# Substitutions in a minibinder against a YlxR domain-containing protein

The surface covered by the binder was rich in lysine and arginine. It combined an extended N-terminal segment, which offered a small nonpolar patch, with neighboring strands, loops and part of a helix. It belonged to a YlxR domain-containing protein from the Terrabacteria group, and the binder was a helical protein of 73 residues. All structures and binding effects here were predicted by computation, and none was measured.

Target sequence: MPKKIPMRKCVATGEQLPKKELLRVVRTPEGTLAVDVTGRMNGHGAYLKKDVAVIEVAKKNNALAKALSQKIPDEFWDEIAKAMK

Starting binder: DEELFQFALDFYDNNEIEQIKTREERRRYIRKLKRALRVAREIRRELEGEEREDVDEVISYLERNVRILEMLQ

Co-folded model of the target and the binder:
Amino acid sequence: MPKKIPMRKCVATGEQLPKKELLRVVRTPEGTLAVDVTGRMNGHGAYLKKDVAVIEVAKKNNALAKALSQKIPDEFWDEIAKAMK
Amino acid sequence: DEELFQFALDFYDNNEIEQIKTREERRRYIRKLKRALRVAREIRRELEGEEREDVDEVISYLERNVRILEMLQ
Repeated sequence: MPKKIPMRKCVATGEQLPKKELLRVVRTPEGTLAVDVTGRMNGHGAYLKKDVAVIEVAKKNNALAKALSQKIPDEFWDEIAKAMK
Repeated sequence: DEELFQFALDFYDNNEIEQIKTREERRRYIRKLKRALRVAREIRRELEGEEREDVDEVISYLERNVRILEMLQ
């Protein structure tokens, strides 16, 4: 039987990818934003493809803000970019 | 089965236990989580490496939350 690989969707591009190819961003229960490099942080998560070009796509279509129901500060986008390198 | 597996992944990624407020809601979630756990365990058997570790984390989280919901009953 074919294996069922656990996939998540990049909120910016709609691509279904294995977790290791995605960066998880969370809104914590306290209401703060964090980059979740382990994939184990508590909170409401959204995934982005690990590709710095996707950051501009996500900014233009507002996908991360929509997924997290929160505005994304410019400094947080810098954290995301650093985590993708 | 695919829908239940996706439910397990979404529950791990996004769900907050406090959203489940009533006794009836907790019962419905307990039932669905247990069904999702069976599916996730079956899928886990066919996986190895990082993919298996991913599903193991999901299973552990679901198990913990089932216990919490059952205690709140």

At the start, binder F5, L9, E51, D54 and V55 surrounded target P6, while binder Y12, D13 and N14 met the target's strands and an adjacent loop. Acidic binder residues formed salt bridges with target R8, K20 and R40. Each trial made substitutions in the parent, meaning the best design so far, and was judged against it.

## Trial 1: I43->Q + V58->W

I43->Q + V58->W was predicted to weaken binding greatly. In the parent, binder I43 in helix 2 lay against target K4, and binder V58 in helix 3 grazed target R8. The variant could not be placed reliably. Lost nonpolar contact or crowding by tryptophan may have been responsible.

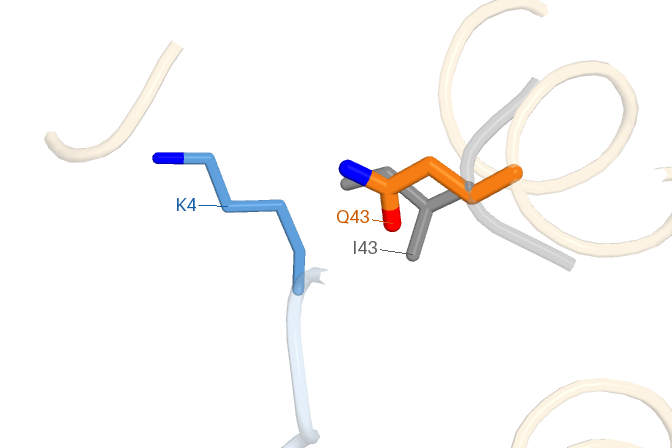
I43->Q is overlaid on the parent's pose near target K4, with the old side chain gray, the new one orange and the target blue. Each close-up shows one of several predicted models, with close polar atoms joined by dashes; the discussion ignores those that don't recur across predictions.

## Trial 2: N14->M + K32->I

Predicted binding was much weaker with N14->M + K32->I. Binder N14, at the end of helix 1, had rested against target H44, whereas binder K32 had no lasting contact. No dependable complex emerged, but location made the exchange of a small amide for a long nonpolar side chain the likelier cause.

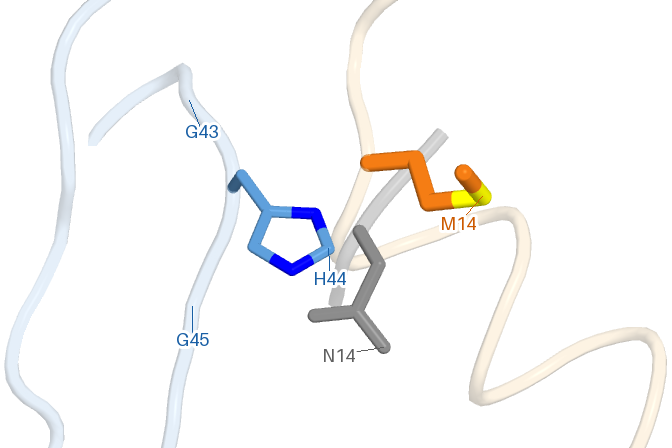
N14->M is overlaid on the parent's pose beside target G43, H44 and G45.

## Trial 3: D13->L + E16->A

D13->L + E16->A was computed to be highly unfavorable. Binder D13 had formed a salt bridge with target R8 and a hydrogen bond with target Y47, while its backbone bonded to target R24 and G45. Binder E16 had only brushed target H44. Leucine could supply neither polar side-chain interaction, which may explain why the variant found no clear binding position.

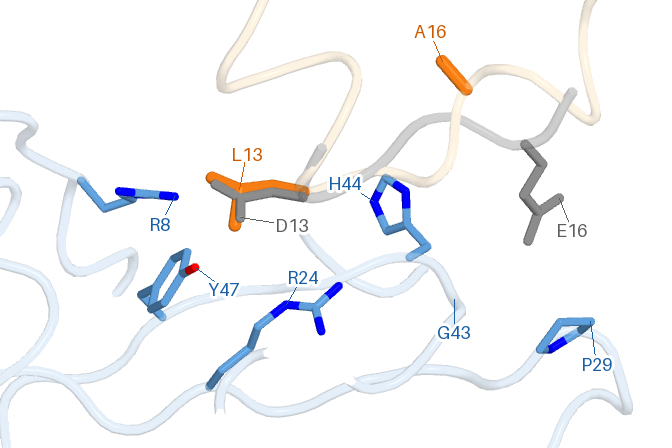
D13->L + E16->A is overlaid on the parent's pose among target R8, R24, H44 and Y47.

## Trial 4: E16->D + I43->W

E16->D + I43->W was expected to hurt binding. In the binder loop, D16 gained a hydrogen bond to target H44, and binder W43 lay against target K4 as isoleucine had. These contacts did not explain the decline, and the starting design remained the parent.

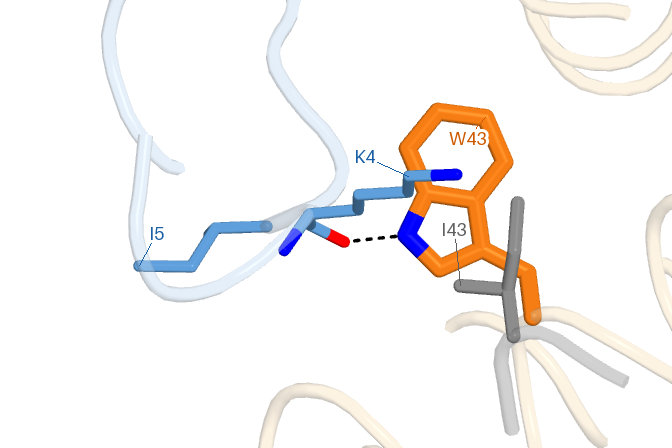
I43->W is shown beside target K4 and I5.

## Trial 5: D13->A + E46->D

D13->A + E46->D was predicted to weaken binding sharply. Binder E46 had been marginal, just reaching target K3, but alanine at binder position 13 removed the carboxylate that engaged target R8 and Y47. The variant's placement was uncertain. Similar results with small and large nonpolar replacements suggested that the carboxylate mattered, although neither was tested alone.

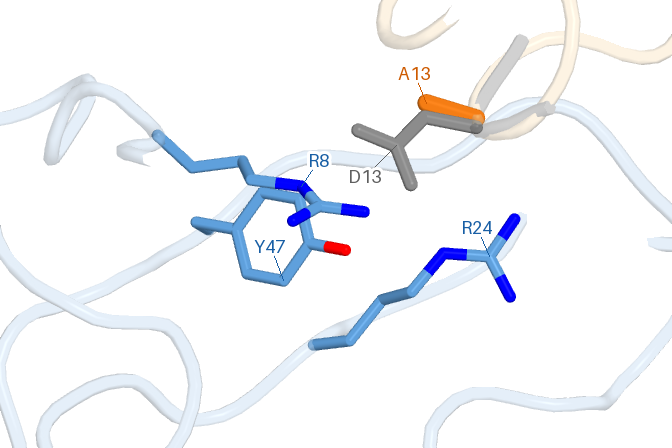
D13->A is overlaid on the parent's pose near target R8, R24 and Y47.

## Trial 6: Y12->E + L47->E

Y12->E + L47->E was computed to be strongly unfavorable. Binder Y12 had hydrogen-bonded to the backbone of target G39, and binder L47 had skimmed the target from K3 to P6. The variant gave no trustworthy arrangement. Extra negative charge might seem suited to a basic target, but it apparently could not stand in for these aromatic and aliphatic side chains.

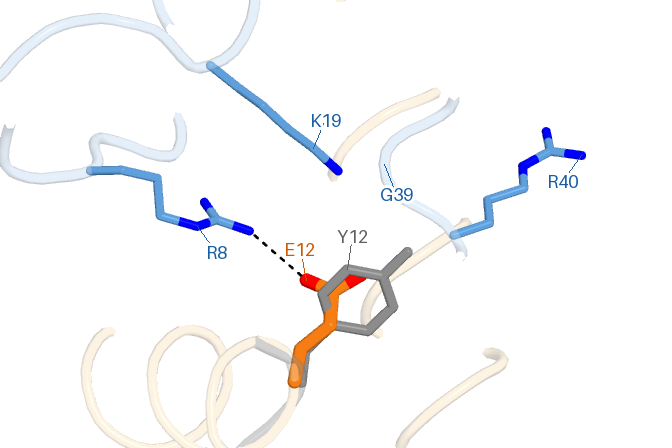
Y12->E is shown with target R8, K19, G39 and R40.

## Trial 7: E18->N + E51->Y

E18->N + E51->Y was predicted to strengthen binding. Binder Y51 in helix 3 kept glutamate's contacts with target I5 and P6 and also reached target P18. An aromatic ring plausibly suited this nonpolar patch better than a carboxylate did. Binder position 18 had no persistent contact before or after, though an indirect contribution remained possible. Both substitutions were carried forward.

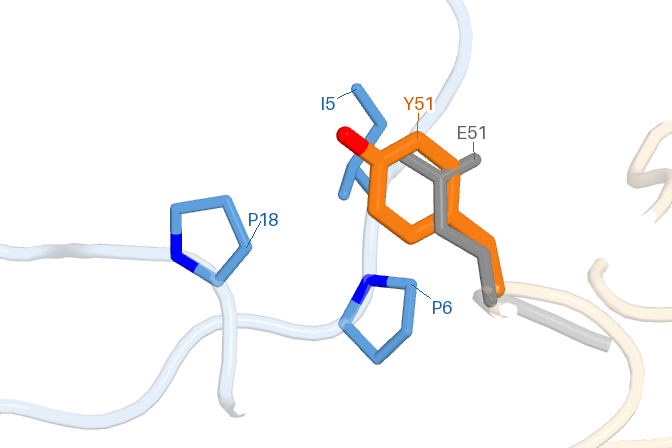
E51->Y is shown with target I5, P6 and P18.

## Trial 8: N14->Q + I17->V

Predicted binding was far weaker after N14->Q + I17->V. Binder Q14 hydrogen-bonded to target H44, where asparagine had rested against it, and binder position 17 stayed out of contact. Binder L9 gained contact with target R8, and binder N15 bonded to the backbone of target R40.

However, binder D13 lost its backbone bond to target G45, binder N15 left target G43, and binder E57 lost its packing against target R40. One extra methylene at position 14 may have displaced its neighbors, although the smaller valine could also have altered the loop.

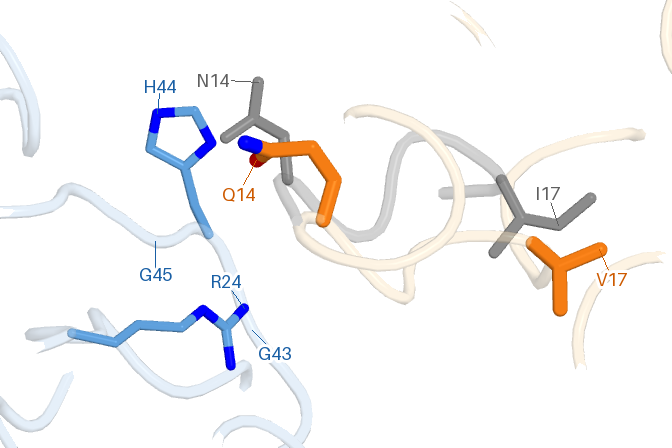
N14->Q + I17->V is shown near target R24, G43, H44 and G45.

## Trial 9: N14->Q + E57->D

N14->Q + E57->D was expected to hurt binding severely. It lengthened the binder amide beside target H44 and shortened the binder acid paired with target R40. The modelled complex was too uncertain to show new contacts. Either substitution could have contributed, but glutamine was shared with the previous trial.

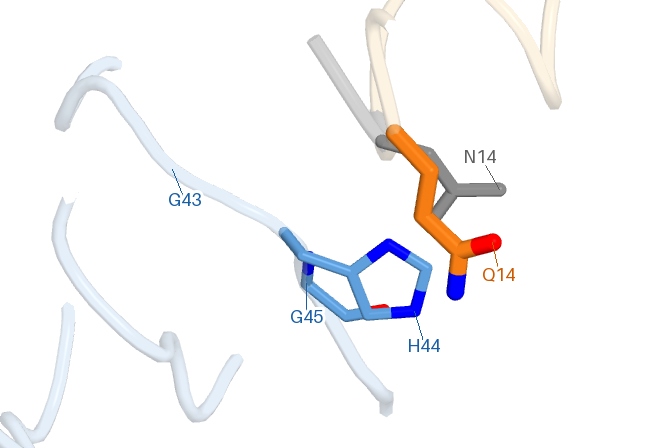
N14->Q is overlaid on the parent's pose beside target G43, H44 and G45.

## Trial 10: N14->Q + Q19->R

N14->Q + Q19->R was computed to be very unfavorable, and no reliable binding position emerged. Binder Q19 had made no regular target contact, so suspicion again fell on binder position 14 beside target H44. Added positive charge near a basic target was another possible cost.

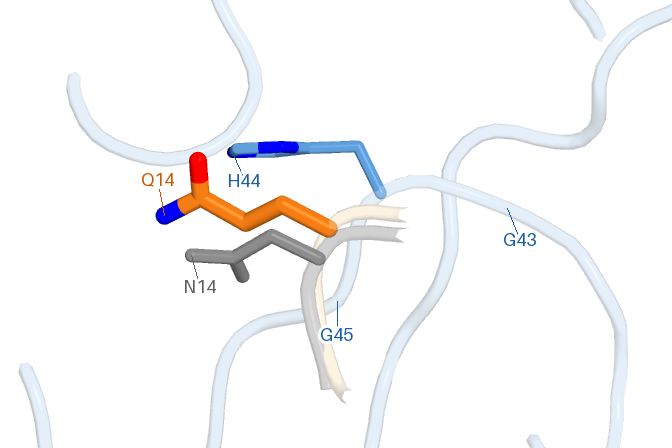
Target G43, H44 and G45 are drawn with N14->Q, superimposed on the parent's pose.

## Trial 11: I43->M + Y51->H

I43->M + Y51->H was predicted to weaken binding greatly. Binder M43 preserved the contact with target K4, and binder L47 settled against target I5. Binder H51 still met target I5 and P6 but no longer reached P18. The smaller, more polar ring probably covered this patch less well, though methionine's share was unknown.

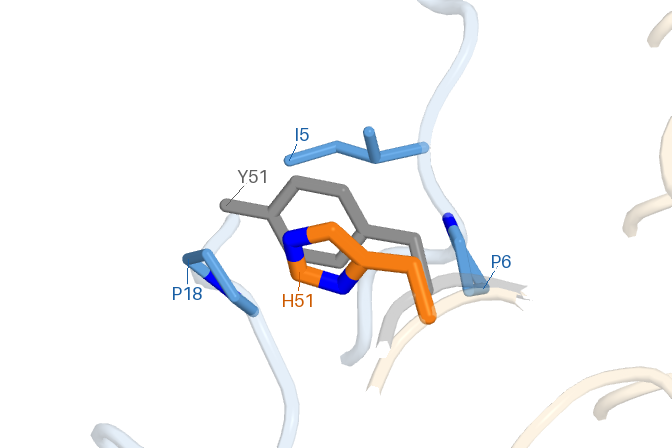
Y51->H is shown with target I5, P6 and P18.

## Trial 12: E2->D + Y61->Q

Predicted binding was stronger with E2->D + Y61->Q. Binder D2 kept glutamate's salt bridge to target K4, and binder position 61 had no sustained contact as either residue. A shorter acid might lose less flexibility on pairing, but the contacts offered no clear explanation. This variant became the parent.

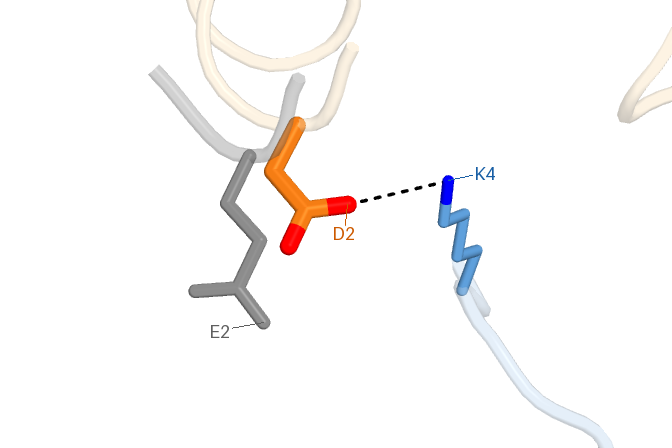
E2->D is shown beside target K4.

## Trial 13: I30->R + A40->L

I30->R + A40->L was computed to be unfavorable. Neither position in binder helix 2 engaged the target before or after, and binder F5 gained a contact with target I5. The interface did not account for the result, which may have reflected a disturbance of the binder's own fold.

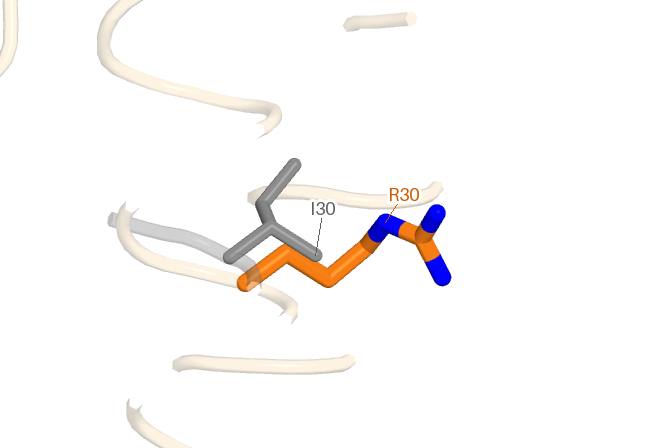
I30->R is shown with no target residue close enough to draw.

## Trial 14: Y12->V + N14->Q

Y12->V + N14->Q was expected to hurt binding. Binder V12 lost tyrosine's hydrogen bond to the backbone of target G39 and only grazed target R24, while binder Q14 stayed against target H44. The missing bond was a plausible cost, but it could not be separated from the effect of glutamine, which had accompanied larger declines before.

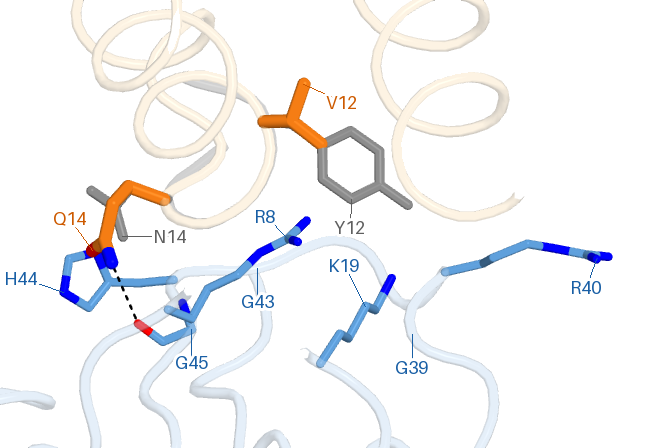
Y12->V + N14->Q is shown with target residues including G39, R40 and H44.

## Trial 15: Y12->K + D54->E

Predicted binding was weaker with Y12->K + D54->E. Binder K12 bonded to the backbone of target M41 instead of G39 and put a positive charge near target R24. Binder E54 kept its contact with target P6 and its salt bridge to R8, and also reached target K19.

Binder Q6 and L9 gained hydrogen bonds to target M7 and R8, respectively. Binder D13, however, switched its salt bridge from target R8 to R24 and lost its backbone bonds to target R24 and G45. Repulsion and this rearrangement probably outweighed the gains.

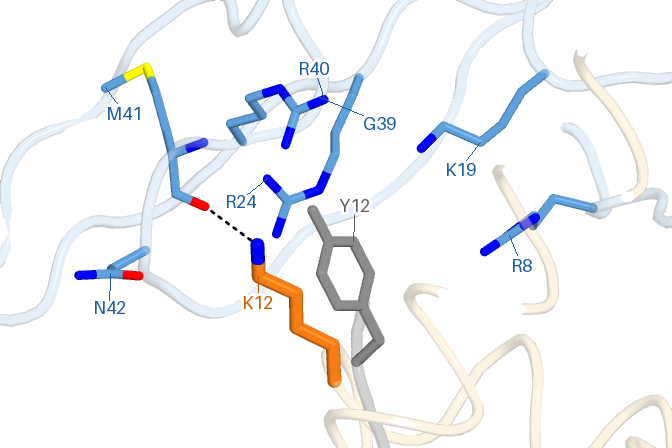
Y12->K is shown with target residues including R24, G39 and M41.

## Trial 16: D2->Q + V55->E

D2->Q + V55->E was predicted to weaken binding drastically, leaving the variant without a credible placement. Glutamine removed the binder charge that had paired with target K4. Glutamate put a charge where binder V55 had touched the nonpolar ring of target P6, a poor substitute for water around a carboxylate. Either could explain the decline.

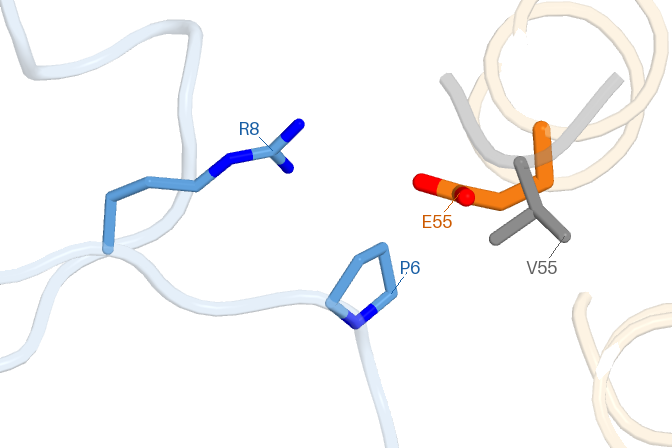
V55->E is overlaid on the parent's pose near target P6 and R8.

## Trial 17: L9->P + L47->M

L9->P + L47->M was computed to be highly unfavorable. Binder L9 had sat against target P6, while binder L47 had lightly touched target K4, I5 and P6. The variant's bound position was unresolved. Proline, lacking a backbone NH, may have distorted helix 1, making it a likelier cause than the conservative change to methionine.

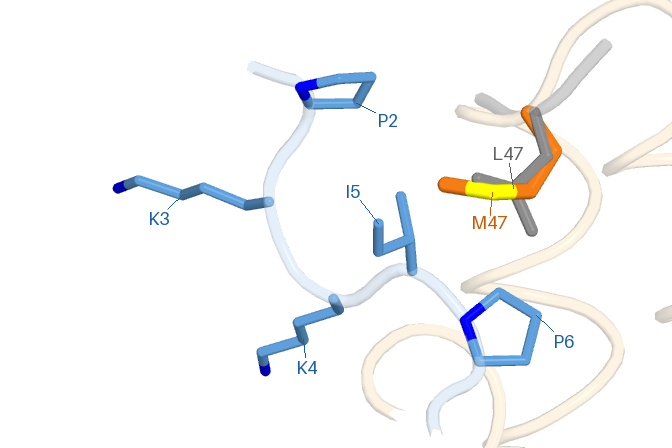
L47->M is overlaid on the parent's pose along target P2 through P6.

## Trial 18: E46->Q + E57->D

E46->Q + E57->D was expected to help binding, and both substitutions were kept. Binder Q46 brushed target M1 and K3, where glutamate had made no stable contact. Binder D57 retained both the packing and the salt bridge with target R40. Elsewhere, binder N14 gained a backbone hydrogen bond to target H44, and binder N15 bonded to target N42, suggesting a better-seated loop. Neither substitution was isolated, but the result pointed to N14->Q as the main problem in trial 9.

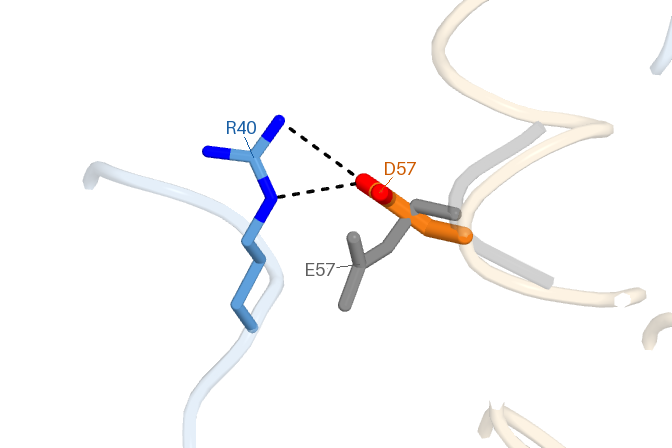
E57->D is shown beside target R40.

## The final design

The best design came from trial 18 and carried E2->D + E18->N + E46->Q + E51->Y + E57->D + Y61->Q. Its predicted binding was far stronger than that of the starting binder, and its interface was modelled with confidence.

Final binder: DDELFQFALDFYDNNEINQIKTREERRRYIRKLKRALRVAREIRRQLEGEYREDVDDVISQLERNVRILEMLQ

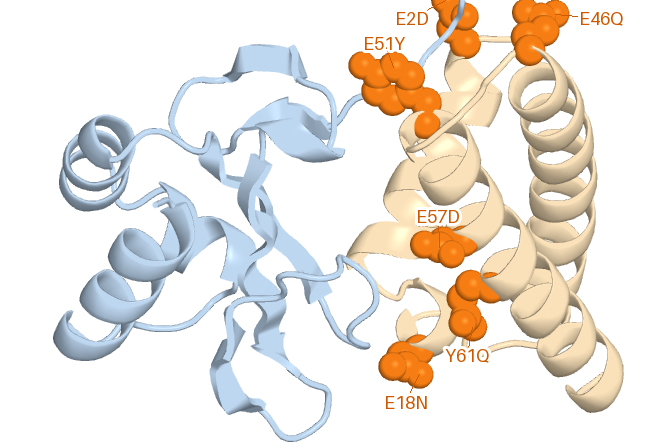
The final complex is shown with the target pale blue, the binder pale orange and the side chains that differ from the start as orange spheres.

## What the predictions favored against this target

The predictions favored nonpolar cover for target I5, P6 and P18, supplied by binder F5, L9, L47, V55 and the large aromatic ring of Y51. Around this patch, they favored acids facing particular basic residues: binder D2 with target K4, binder D13 and D54 with target R8, binder E50 with target K20, and binder D57 with target R40. Binder I43 added aliphatic contact with target K4.

At the end of helix 1, the preferred binder residues were tyrosine at 12 for the backbone of target G39, aspartate at 13 for the network with target R8, R24, G45 and Y47, and a compact asparagine at 14 against target H44.

Because substitutions came in pairs, the cautions for single positions remained inferences. The predictions argued against removing the acid at binder position 13, lengthening 14, replacing the tyrosines at 12 and 51 or the isoleucine at 43, charging 47 or 55, and putting proline in helix 1. They favored preserving the hydrogen bonds around binder D13 over trading them for new contacts elsewhere.